Antibody substitutions against a bacterial glycosyl transferase family protein

The site on this bacterial glycosyl transferase family protein posed a problem of mixed chemistry. Acidic, basic and amide side chains lay among hydrophobic patches, so a binder had to cover nonpolar surface while replacing the water around any polar group it buried. All structures and binding outcomes here were computed predictions, not assay results.

Target sequence: MNIEKKDYLVSIIMPCFNSEKYISEAIESVLKQTYSNFELIIIDDNSTDSTLKIINSFRDNRITIISFDENQGAGVARNKGIEVANGRFIAFLDSDDLWSKNKLEAQIKFMLDNNYHLTYSYYQCFDKKWN

Starting antibody Fv: VH: EVQLVESGGGLIQPGGSLRLSCAASGLPFSAPNMSWVRQAPGKGLEWVSVILRNGNTYYADSVKGRFTISRDNSKNTLYLQMNSLRAEDTAVYYCARLVFFSASWGQGTLVTVSS VL: DIQMTQSPSSLSASVGDRVTITCQASQDIFIFLNWYQQKPGKAPKLLIYDASSLQTGVPSRFSGSGSGTDFTFTISSLQPEDIATYYCQQDDDYPLTFGQGTRLEIK

Predicted complex (target, then binder):
């Protein structure tokens, strides 16, 4: 099996809280990925700054925004992202972090080319168990 | 927790039409990928259709051109419009959220196509 | 379409027996194969995803293995509550497809 046979959907989960200084660059680093078959799921943990306004300014149909009505912490936000994810692969990006433009392409190739039974199960299964 | 409840099944004549509904709860406002799966009495499972978050739809060959999947996100409801029904469409119809690591299924609604 | 051929179609075994069901895909599906249990009048229940990953809350006597085209489902020690029909299902590509099912009964 290789990525050329099927274009797998990746769910990118981005929890954020009061990230107005960083969130725009984090989102842009995702939108510029060479691997384009993704959904970006942004979980706003009830930000009180301009974070949500900045997120809503993006016009890309691959973005899904979920806003909590109270702060519940990064673990709860990540679990919510996993719950609503549709992708074959799940990836996490903190709202104050950046990806290189080929991050997804390289990581998917690595998972499929190497010991994919162990590595693949780790990425797909174990992240939904964190708090 | 995802909860799914189907309705709209019943007895219909061949060539008739029926619309199934699936009320969903525990899902975000932006609806996830949703599927219909059917099971003829005493037979195996047959996947029927999916509607993706982006609105794209896919169908089993056995129902293409006759069935239309749709959703209303404001009502959090999934639909299956079934036209030109045939005896072989007789089945319990399930709505389901099928992801690789998890599956949520409704209780099913029976559609009987008989003269 | 990806055809799933499941074997055997029915099986009788005694409590405590090791039970094996196989599933063959008509093309390479990597590990994207699920196993479902269905009891009469109920919706299917997911037991195993991605060929070998056990769903939360499923007893450890259930296991799966395989990749590519050949997959195996095993119950290590059959229990009375395991009476059901078992289905393999590929989710590599649309249309999603199921095996024909294996009806499991206790002797």
């Amino acid at each position: 099996m290789n990525i050329e046979k099927k274009d797998y959907l990746v769910s990118i989960i981005m929890p954020c809280f009061n990230s107005e200084k960083y969130i725009s660059e984090a989102i842009e680093s995702v939108l510029k990925q060479t691997y384009s078959n993704f959904e970006l799921i942004i979980i706003d943990d009830n930000s009180t700054d301009s974070t949500l306004k900045i997120i809503n300014s993006f016009r890309d149909n691959r973005i899904t925004i979920i806003s909590f009505d109270e702060n519940q912490g990064a673990g709860v936000a990540r679990n919510k992202g996993i719950e609503v994810a549709n992708g074959r692969f799940i990836a996490f990006l903190d709202s104050d972090d950046l990806w290189s433009k080929n991050k997804l392409e390289a990581q998917i190739k690595f998972m499929l080319d190497n010991n994919y039974h162990l590595t693949y199960s780790y990425y797909q299964c174990f992240d939904k168990k964190w708090n | 927790e995802v909860q799914l409840v189907e309705s709209g099944g019943g007895l219909i004549q061949p060539g008739g039409s029926l619309r199934l509904s699936c009320a969903a709860s525990g899902l975000p406002f932006s609806a996830p990928n949703m599927s219909w799966v059917r099971q003829a009495p005493g037979k195996g499972l047959e996947w029927v259709s999916v509607i993706l978050r982006n609105g794209n739809t896919y169908y089993a060959d056995s129902v293409k051109g006759r069935f239309t999947i749709s959703r209303d996100n404001s009502k959090n409801t999934l639909y299956l419009q079934m036209n030109s029904l045939r005896a072989e469409d007789t089945a319990v119809y399930y709505c389901a959220r099928l992801v690789f690591f998890s599956a949520s299924w409704g209780q099913g609604t029976l559609v009987t196509v008989s003269s | 379409d990806i055809q799933m051929t499941q074997s055997p179609s029915s099986l009788s075994a005694s409590v405590g027996d090791r039970v094996t069901i196989t599933c063959q895909a008509s093309q390479d599906i990597f590990i994207f194969l699920n196993w479902y249990q269905q009891k009469p009048g109920k919706a299917p229940k997911l037991l195993i995803y991605d060929a070998s990953s056990l769903q939360t809350g499923v007893p450890s006597r259930f296991s799966g293995s395989g990749s590519g085209t050949d997959f195996t489902f095993t119950i290590s020690s059959l229990q009375p509550e395991d009476i059901a029909t078992y289905y393999c299902q590929q989710d590599d590509d649309y249309p999603l497809t199921f095996g024909q099912g294996t009806r499991l009964e206790i002797k």

HC and LC mark the binder's heavy and light chains, and numbering runs sequentially along each chain, without an antibody scheme. In the starting model, the heavy chain met target E39, I66 and the stretch from I82 to R88, where a helix ran into a loop. The light chain also met target R88, along with L112, H117 and residues near the target's N terminus.

1. In the HC R97L + HC F100S + LC D91S mutant, predicted recognition of the target was far poorer than in the starting design. HC R97 had hydrogen-bonded to target N86 and the backbone of E83 and A85, HC F100 had rested against target G87 and R88, and LC D91 had formed a salt bridge with that arginine. No reliable pose emerged. Losing both charges and an aromatic ring probably removed much of the interface, but the substitutions could not be judged separately.

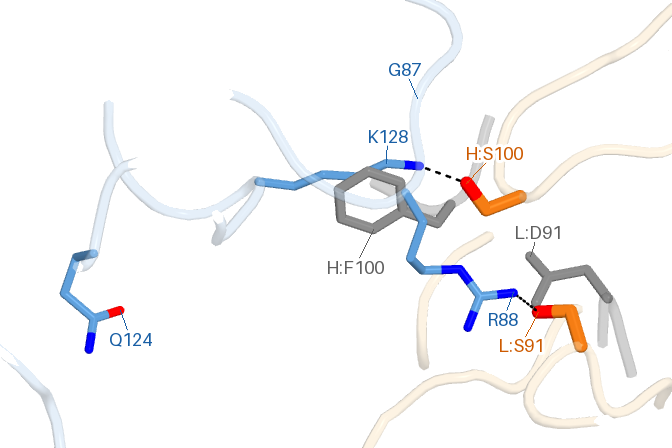
HC F100S + LC D91S near target G87 and R88, with old side chains in gray, new ones in orange and target residues in blue. The close-ups each come from a single predicted structure, whose polar contacts are dashed; the text counts only contacts that most of the models share.

2. Once LC D92Y was introduced, the modelled interaction weakened. The backbone of this CDR-L3 aspartate had hydrogen-bonded to target K6, and the mutant could not be placed with confidence. Tyrosine retained the backbone groups, so the cost may have come from added bulk or from losing a negative charge near the lysine.

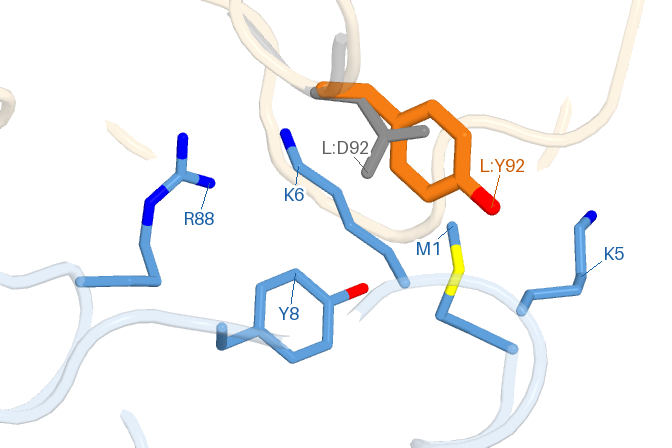
LC D92Y laid onto the earlier pose, near target K6, Y8 and R88.

3. In the HC G26K mutant, the binder's predicted hold on the target was weaker. This CDR-H1 glycine had only grazed target E83, and the mutant's pose was uncertain, so contacts did not explain the result. The loop may have needed the backbone freedom of glycine.

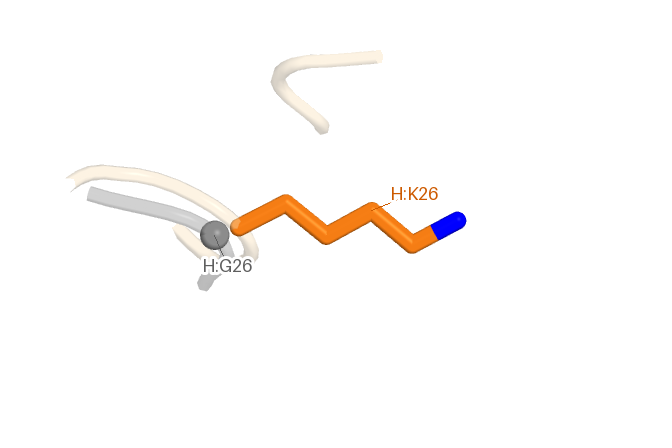
HC G26K, with no target residue close enough to be drawn.

4. The computed effect of LC D92V was unfavorable for binding. No dependable pose remained to show whether the bond to target K6 survived. A compact branched side chain had now fared poorly along with a large aromatic one, which suggested that loss of the aspartate mattered more than size.

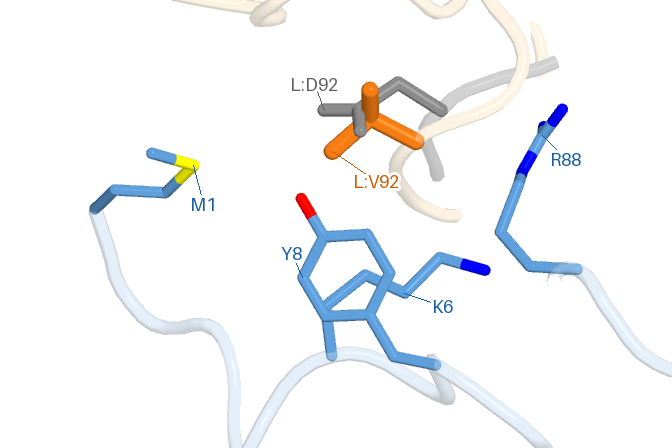
LC D92V with target M1, K6, Y8 and R88.

5. Here LC F30Y raised predicted binding greatly, and the mutant replaced the starting design as the best design so far. In CDR-L1, phenylalanine had lain against target M1 and L112, whereas tyrosine lay against M1 and N115. The hydroxyl plausibly suited the ring to this partly polar edge while preserving its aromatic packing, although the modest change in contacts did not fully explain so large a gain.

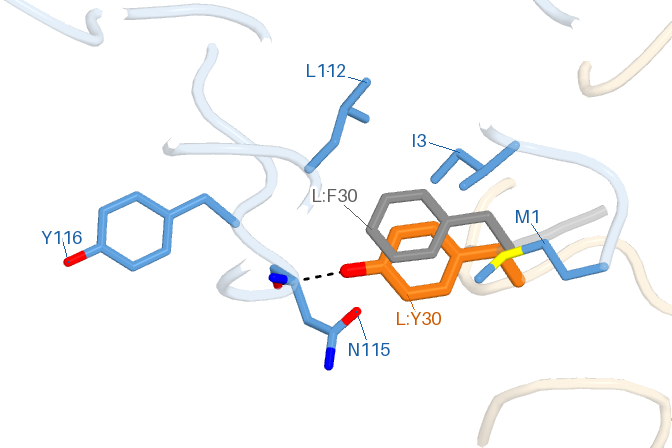
LC F30Y with target M1, L112, N115 and Y116.

6. HC R53N gave a loss of predicted affinity and was not kept. The CDR-H2 arginine had formed a salt bridge with target E39, leaned on R62, and hydrogen-bonded to T64 and the backbone of N61 and R62. Asparagine kept only a hydrogen bond to target E39, presumably for lack of reach and charge. The bond from the HC A31 backbone to target N86 also disappeared.

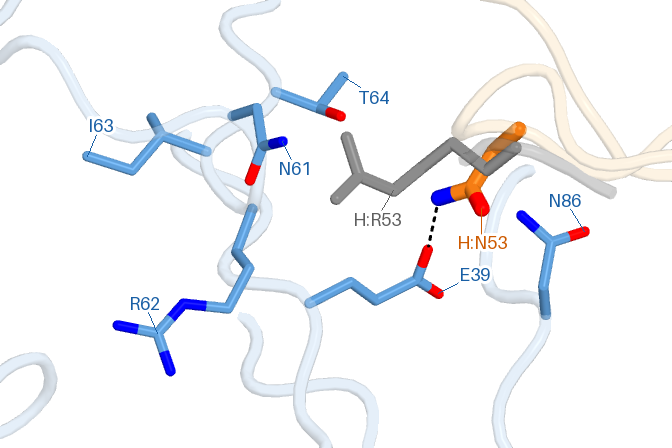
HC R53N with target E39, N61, R62 and T64.

7. In the HC P28E mutant, modelled recognition was far poorer than in the best design so far. The CDR-H1 proline had sat against target V84, but glutamate found no lasting partner, and LC I31 lost contact with target H117. A carboxylate was probably a poor match for the nonpolar valine, and removing proline may also have loosened the loop.

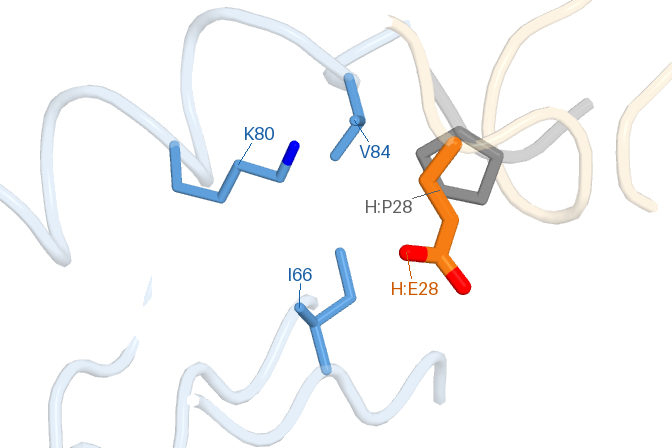
HC P28E with target I66, K80 and V84.

8. Once LC F32A was introduced, the predicted interaction weakened sharply. The CDR-L1 ring had covered target Y8 and R88, while alanine scarcely reached R88. The binder shifted, HC R53 lost its bond to the target N61 backbone and its packing against R62, and HC R97 lost its bond to the target V84 backbone. In this design, the ring apparently helped to position both chains.

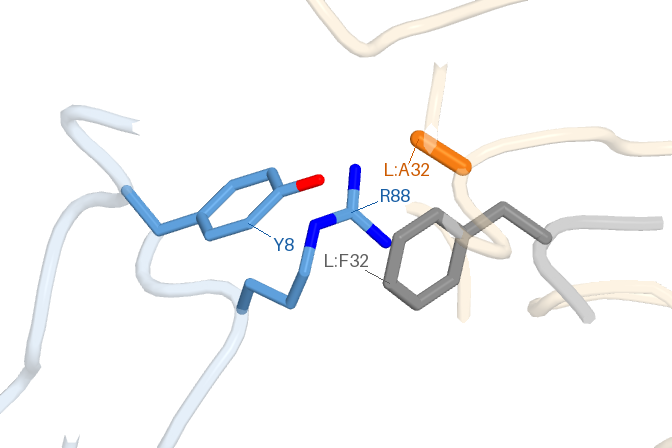
LC F32A with target Y8 and R88.

9. In the HC F101W + LC I31V + LC D93M mutant, the computed hold on the target was weaker. In CDR-H3, tryptophan kept target I90 but exchanged I82 for A85 and G87. Valine gave up packing against target H117 and merely brushed N115, while methionine reached target I3, E4 and K5 from a previously unengaged position. The pose moved, and the LC D92 salt bridge switched from target K6 to K5. The new packing seemed not to repay this rearrangement, though no single substitution could be blamed.

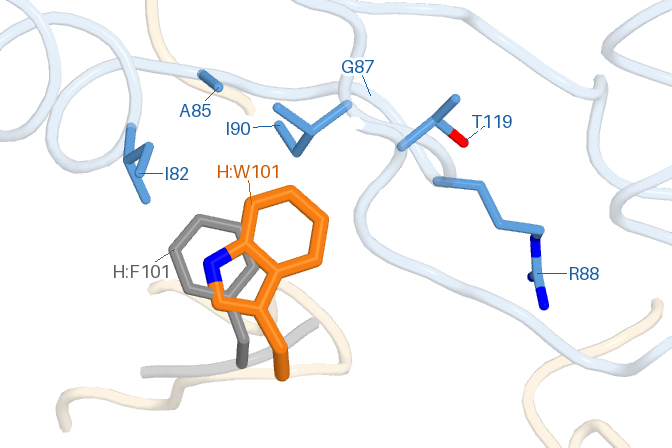
HC F101W with target I82, A85, G87 and I90.

10. The predicted effect of HC P32L + HC R53N + LC S53T was favorable for binding, and all three were carried forward. In CDR-H1, leucine settled against target V84, which proline had hardly reached, and HC L27 gained contact with target E83. Asparagine again kept only a hydrogen bond to target E39, and the CDR-L2 threonine traded a faint contact with target H117 for one with T119. HC R97 lost its bond to target N86. Since HC R53N alone had been unfavorable, better packing on the helix was a plausible source of the gain, but the leucine was never tested alone.

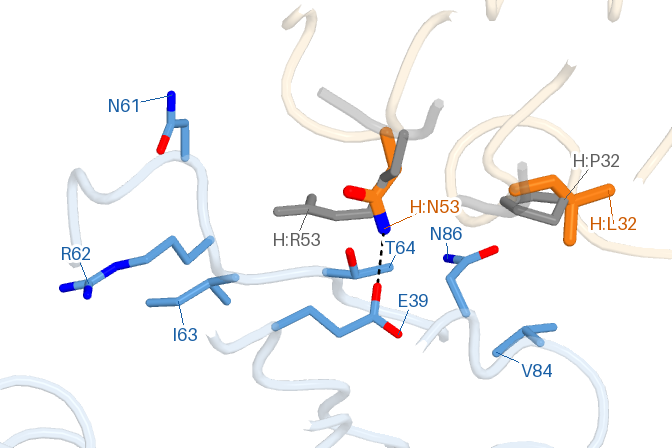
HC R53N + HC P32L with target E39, N61, V84 and N86.

11. Here HC N33D lowered predicted binding severely. This CDR-H1 asparagine had nestled against target N86 and hydrogen-bonded to it through its backbone, and the mutant had no trustworthy pose. Because the two side chains were nearly the same shape, the likely cause was burial of a charge or loss of the amide's hydrogen-bond donor.

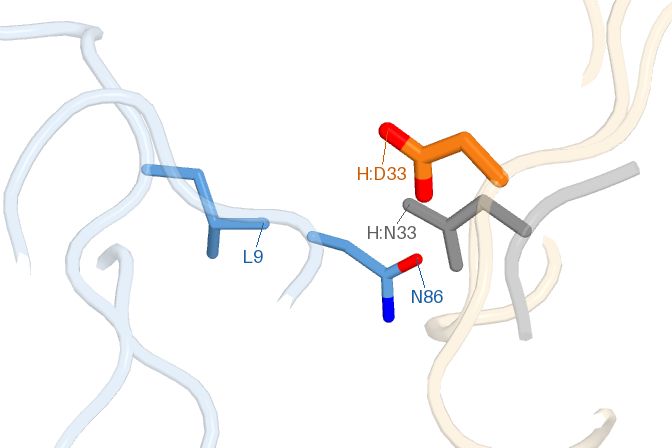
HC N33D laid onto the earlier pose, near target L9 and N86.

12. HC F100W + LC T53K + LC D92W brought a loss of predicted affinity. HC W100 kept contact with target R88 and added Y122 and a bond to the G87 backbone. LC K53 skimmed target Y120 instead of T119, and LC W92 replaced a hydrogen bond to target Y8 with packing against K5, D7 and Y8. The binder shifted and gained other contacts, including a salt bridge from LC D91 to target K6. However, HC L32 left target V84, and HC R97 released the backbone of target E83 and V84. Those losses at the helix may have outweighed the additions.

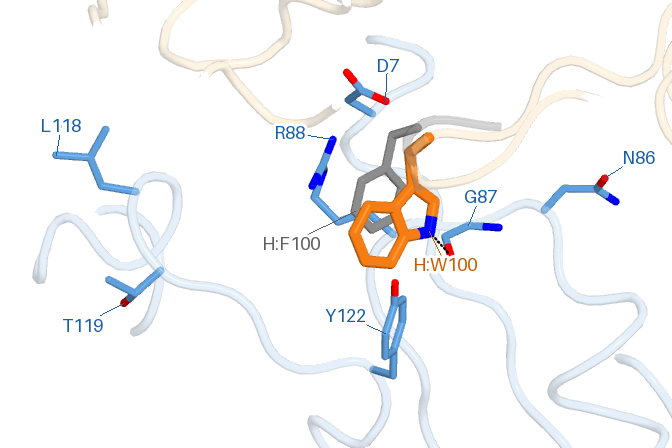
HC F100W with target G87, R88 and Y122.

13. In the LC I31V mutant, predicted recognition was about equal to that of the best design so far, and isoleucine stayed. It had made no persistent contact in this design, and valine only grazed target Y116, so removing a methyl group probably changed little.

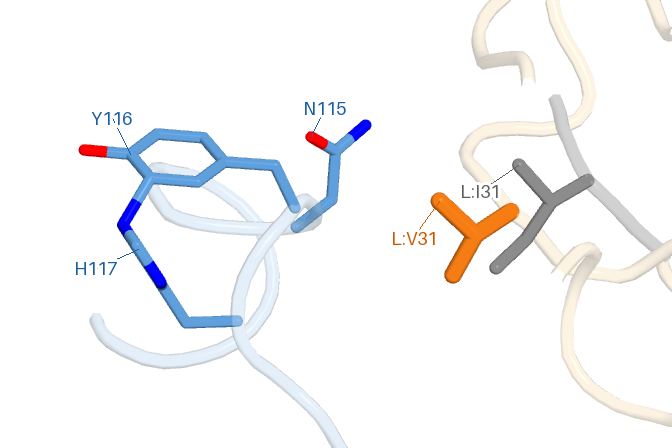
LC I31V with target N115, Y116 and H117.

14. Once LC F32A was introduced into the current design, the modelled interaction strengthened, and the substitution was kept. Alanine again surrendered most of the packing against target Y8 and R88. This time, however, LC Y30 gained contacts with target Y8 and L112, and the LC D28 backbone bonded to target K6. The background differed from that of mutant 8 only by the substitutions of mutant 10, which may have steadied the complex enough for CDR-L1 to settle into the vacated space.

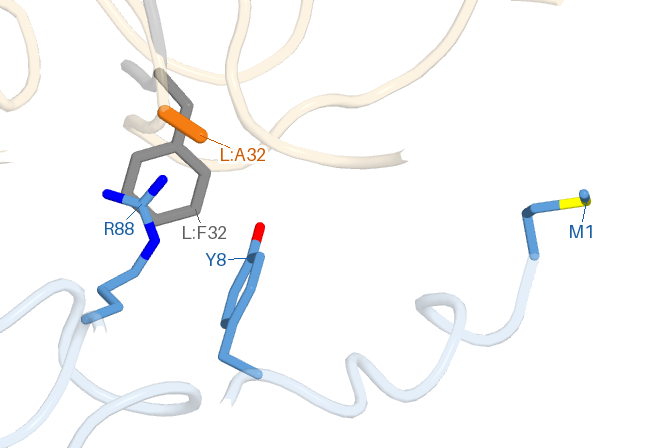
LC F32A with target M1, Y8 and R88.

15. In the HC A31I mutant, the predicted hold on the target was far weaker. The CDR-H1 alanine had fitted against target V84, with its backbone bonded to target N86. The mutant could not be reliably positioned, perhaps because a larger, branched side chain prevented that close approach.

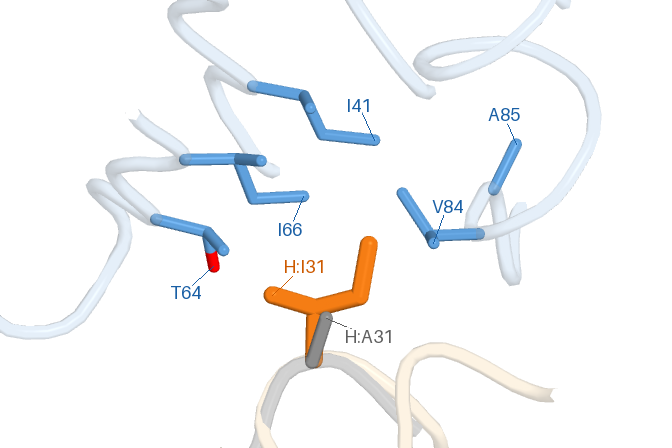
HC A31I laid onto the earlier pose, near target I66, V84 and A85.

16. The computed effect of HC R97N was strongly unfavorable for binding. The CDR-H3 arginine had hydrogen-bonded to the backbone of target E83, V84 and A85, at a helix end where exposed carbonyls would suit a positively charged donor. Asparagine gave no convincing pose and probably lacked the length and charge for this role.

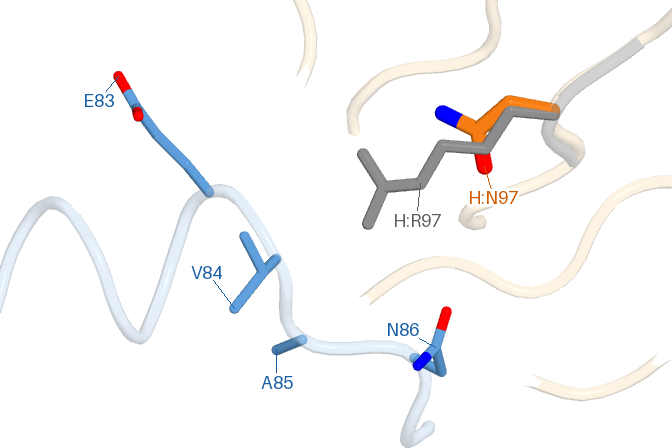
HC R97N laid onto the earlier pose, near target E83, V84, A85 and N86.

17. Here HC N53G + HC R97H + LC Y49R lowered predicted binding greatly. The substitutions removed the side chains bonded to target E39 and the helix end, along with a framework tyrosine in faint contact with target T119. The new pose was uncertain. The outcome matched those of the other mutants lacking HC R97, although histidine's share could not be isolated.

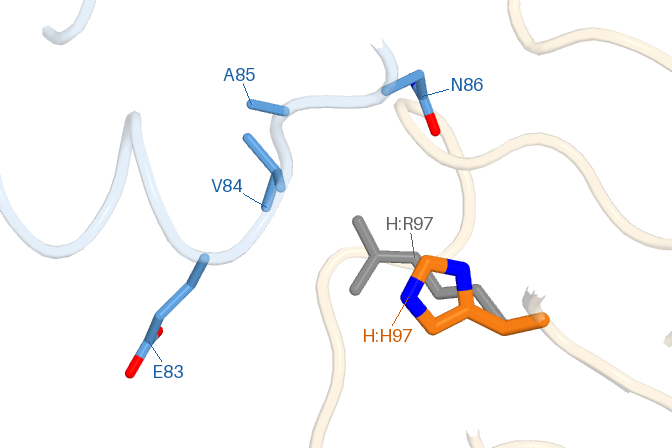
HC R97H laid onto the earlier pose, near target E83, V84, A85 and N86.

The best design overall was mutant 14, which carried HC P32L + HC R53N + LC F30Y + LC F32A + LC S53T. It was predicted to bind far better than the starting design, and its interface was modelled with confidence.

Final sequence: VH: EVQLVESGGGLIQPGGSLRLSCAASGLPFSALNMSWVRQAPGKGLEWVSVILNNGNTYYADSVKGRFTISRDNSKNTLYLQMNSLRAEDTAVYYCARLVFFSASWGQGTLVTVSS VL: DIQMTQSPSSLSASVGDRVTITCQASQDIYIALNWYQQKPGKAPKLLIYDASTLQTGVPSRFSGSGSGTDFTFTISSLQPEDIATYYCQQDDDYPLTFGQGTRLEIK

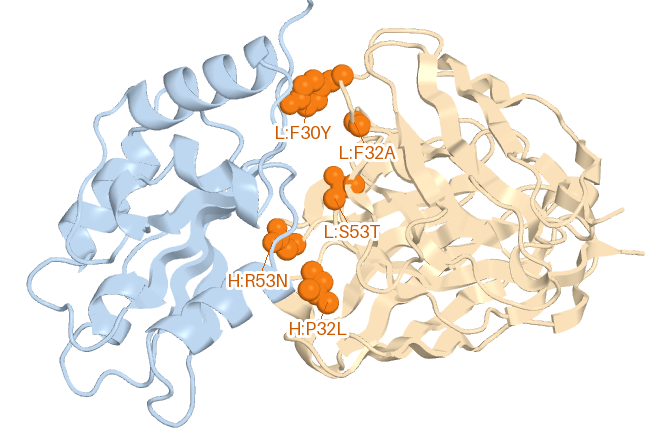
The whole final complex, with the target in pale blue, the binder in pale orange and side chains that differ from the start as orange spheres.

On the heavy chain, the predictions favored arginine at HC 97 to engage the backbone at the end of the target helix, and a neutral amide at HC 33 against target N86. Around target V84 they favored closely fitted nonpolar side chains: proline at HC 28, a small alanine at HC 31 and, less certainly, leucine at HC 32. HC 53 supplied a hydrogen-bond donor for target E39, with arginine preferred to asparagine in the only isolated comparison.

On the light chain, the favored design placed tyrosine at LC 30 among target Y8, L112 and N115, with a hydrogen bond to the Y116 backbone. Acidic side chains met the target's basic ones, LC D50 and D91 pairing with target R88 and LC D92 with target K6, while LC I31 and T53 engaged target H117. Alanine at LC 32 helped only after the substitutions of mutant 10 were present. The predictions argued against replacing HC R97, HC G26 or LC D92, putting acids at HC 28 or 33, enlarging HC 31, or combining bulky substitutions that won new contacts while displacing the binder.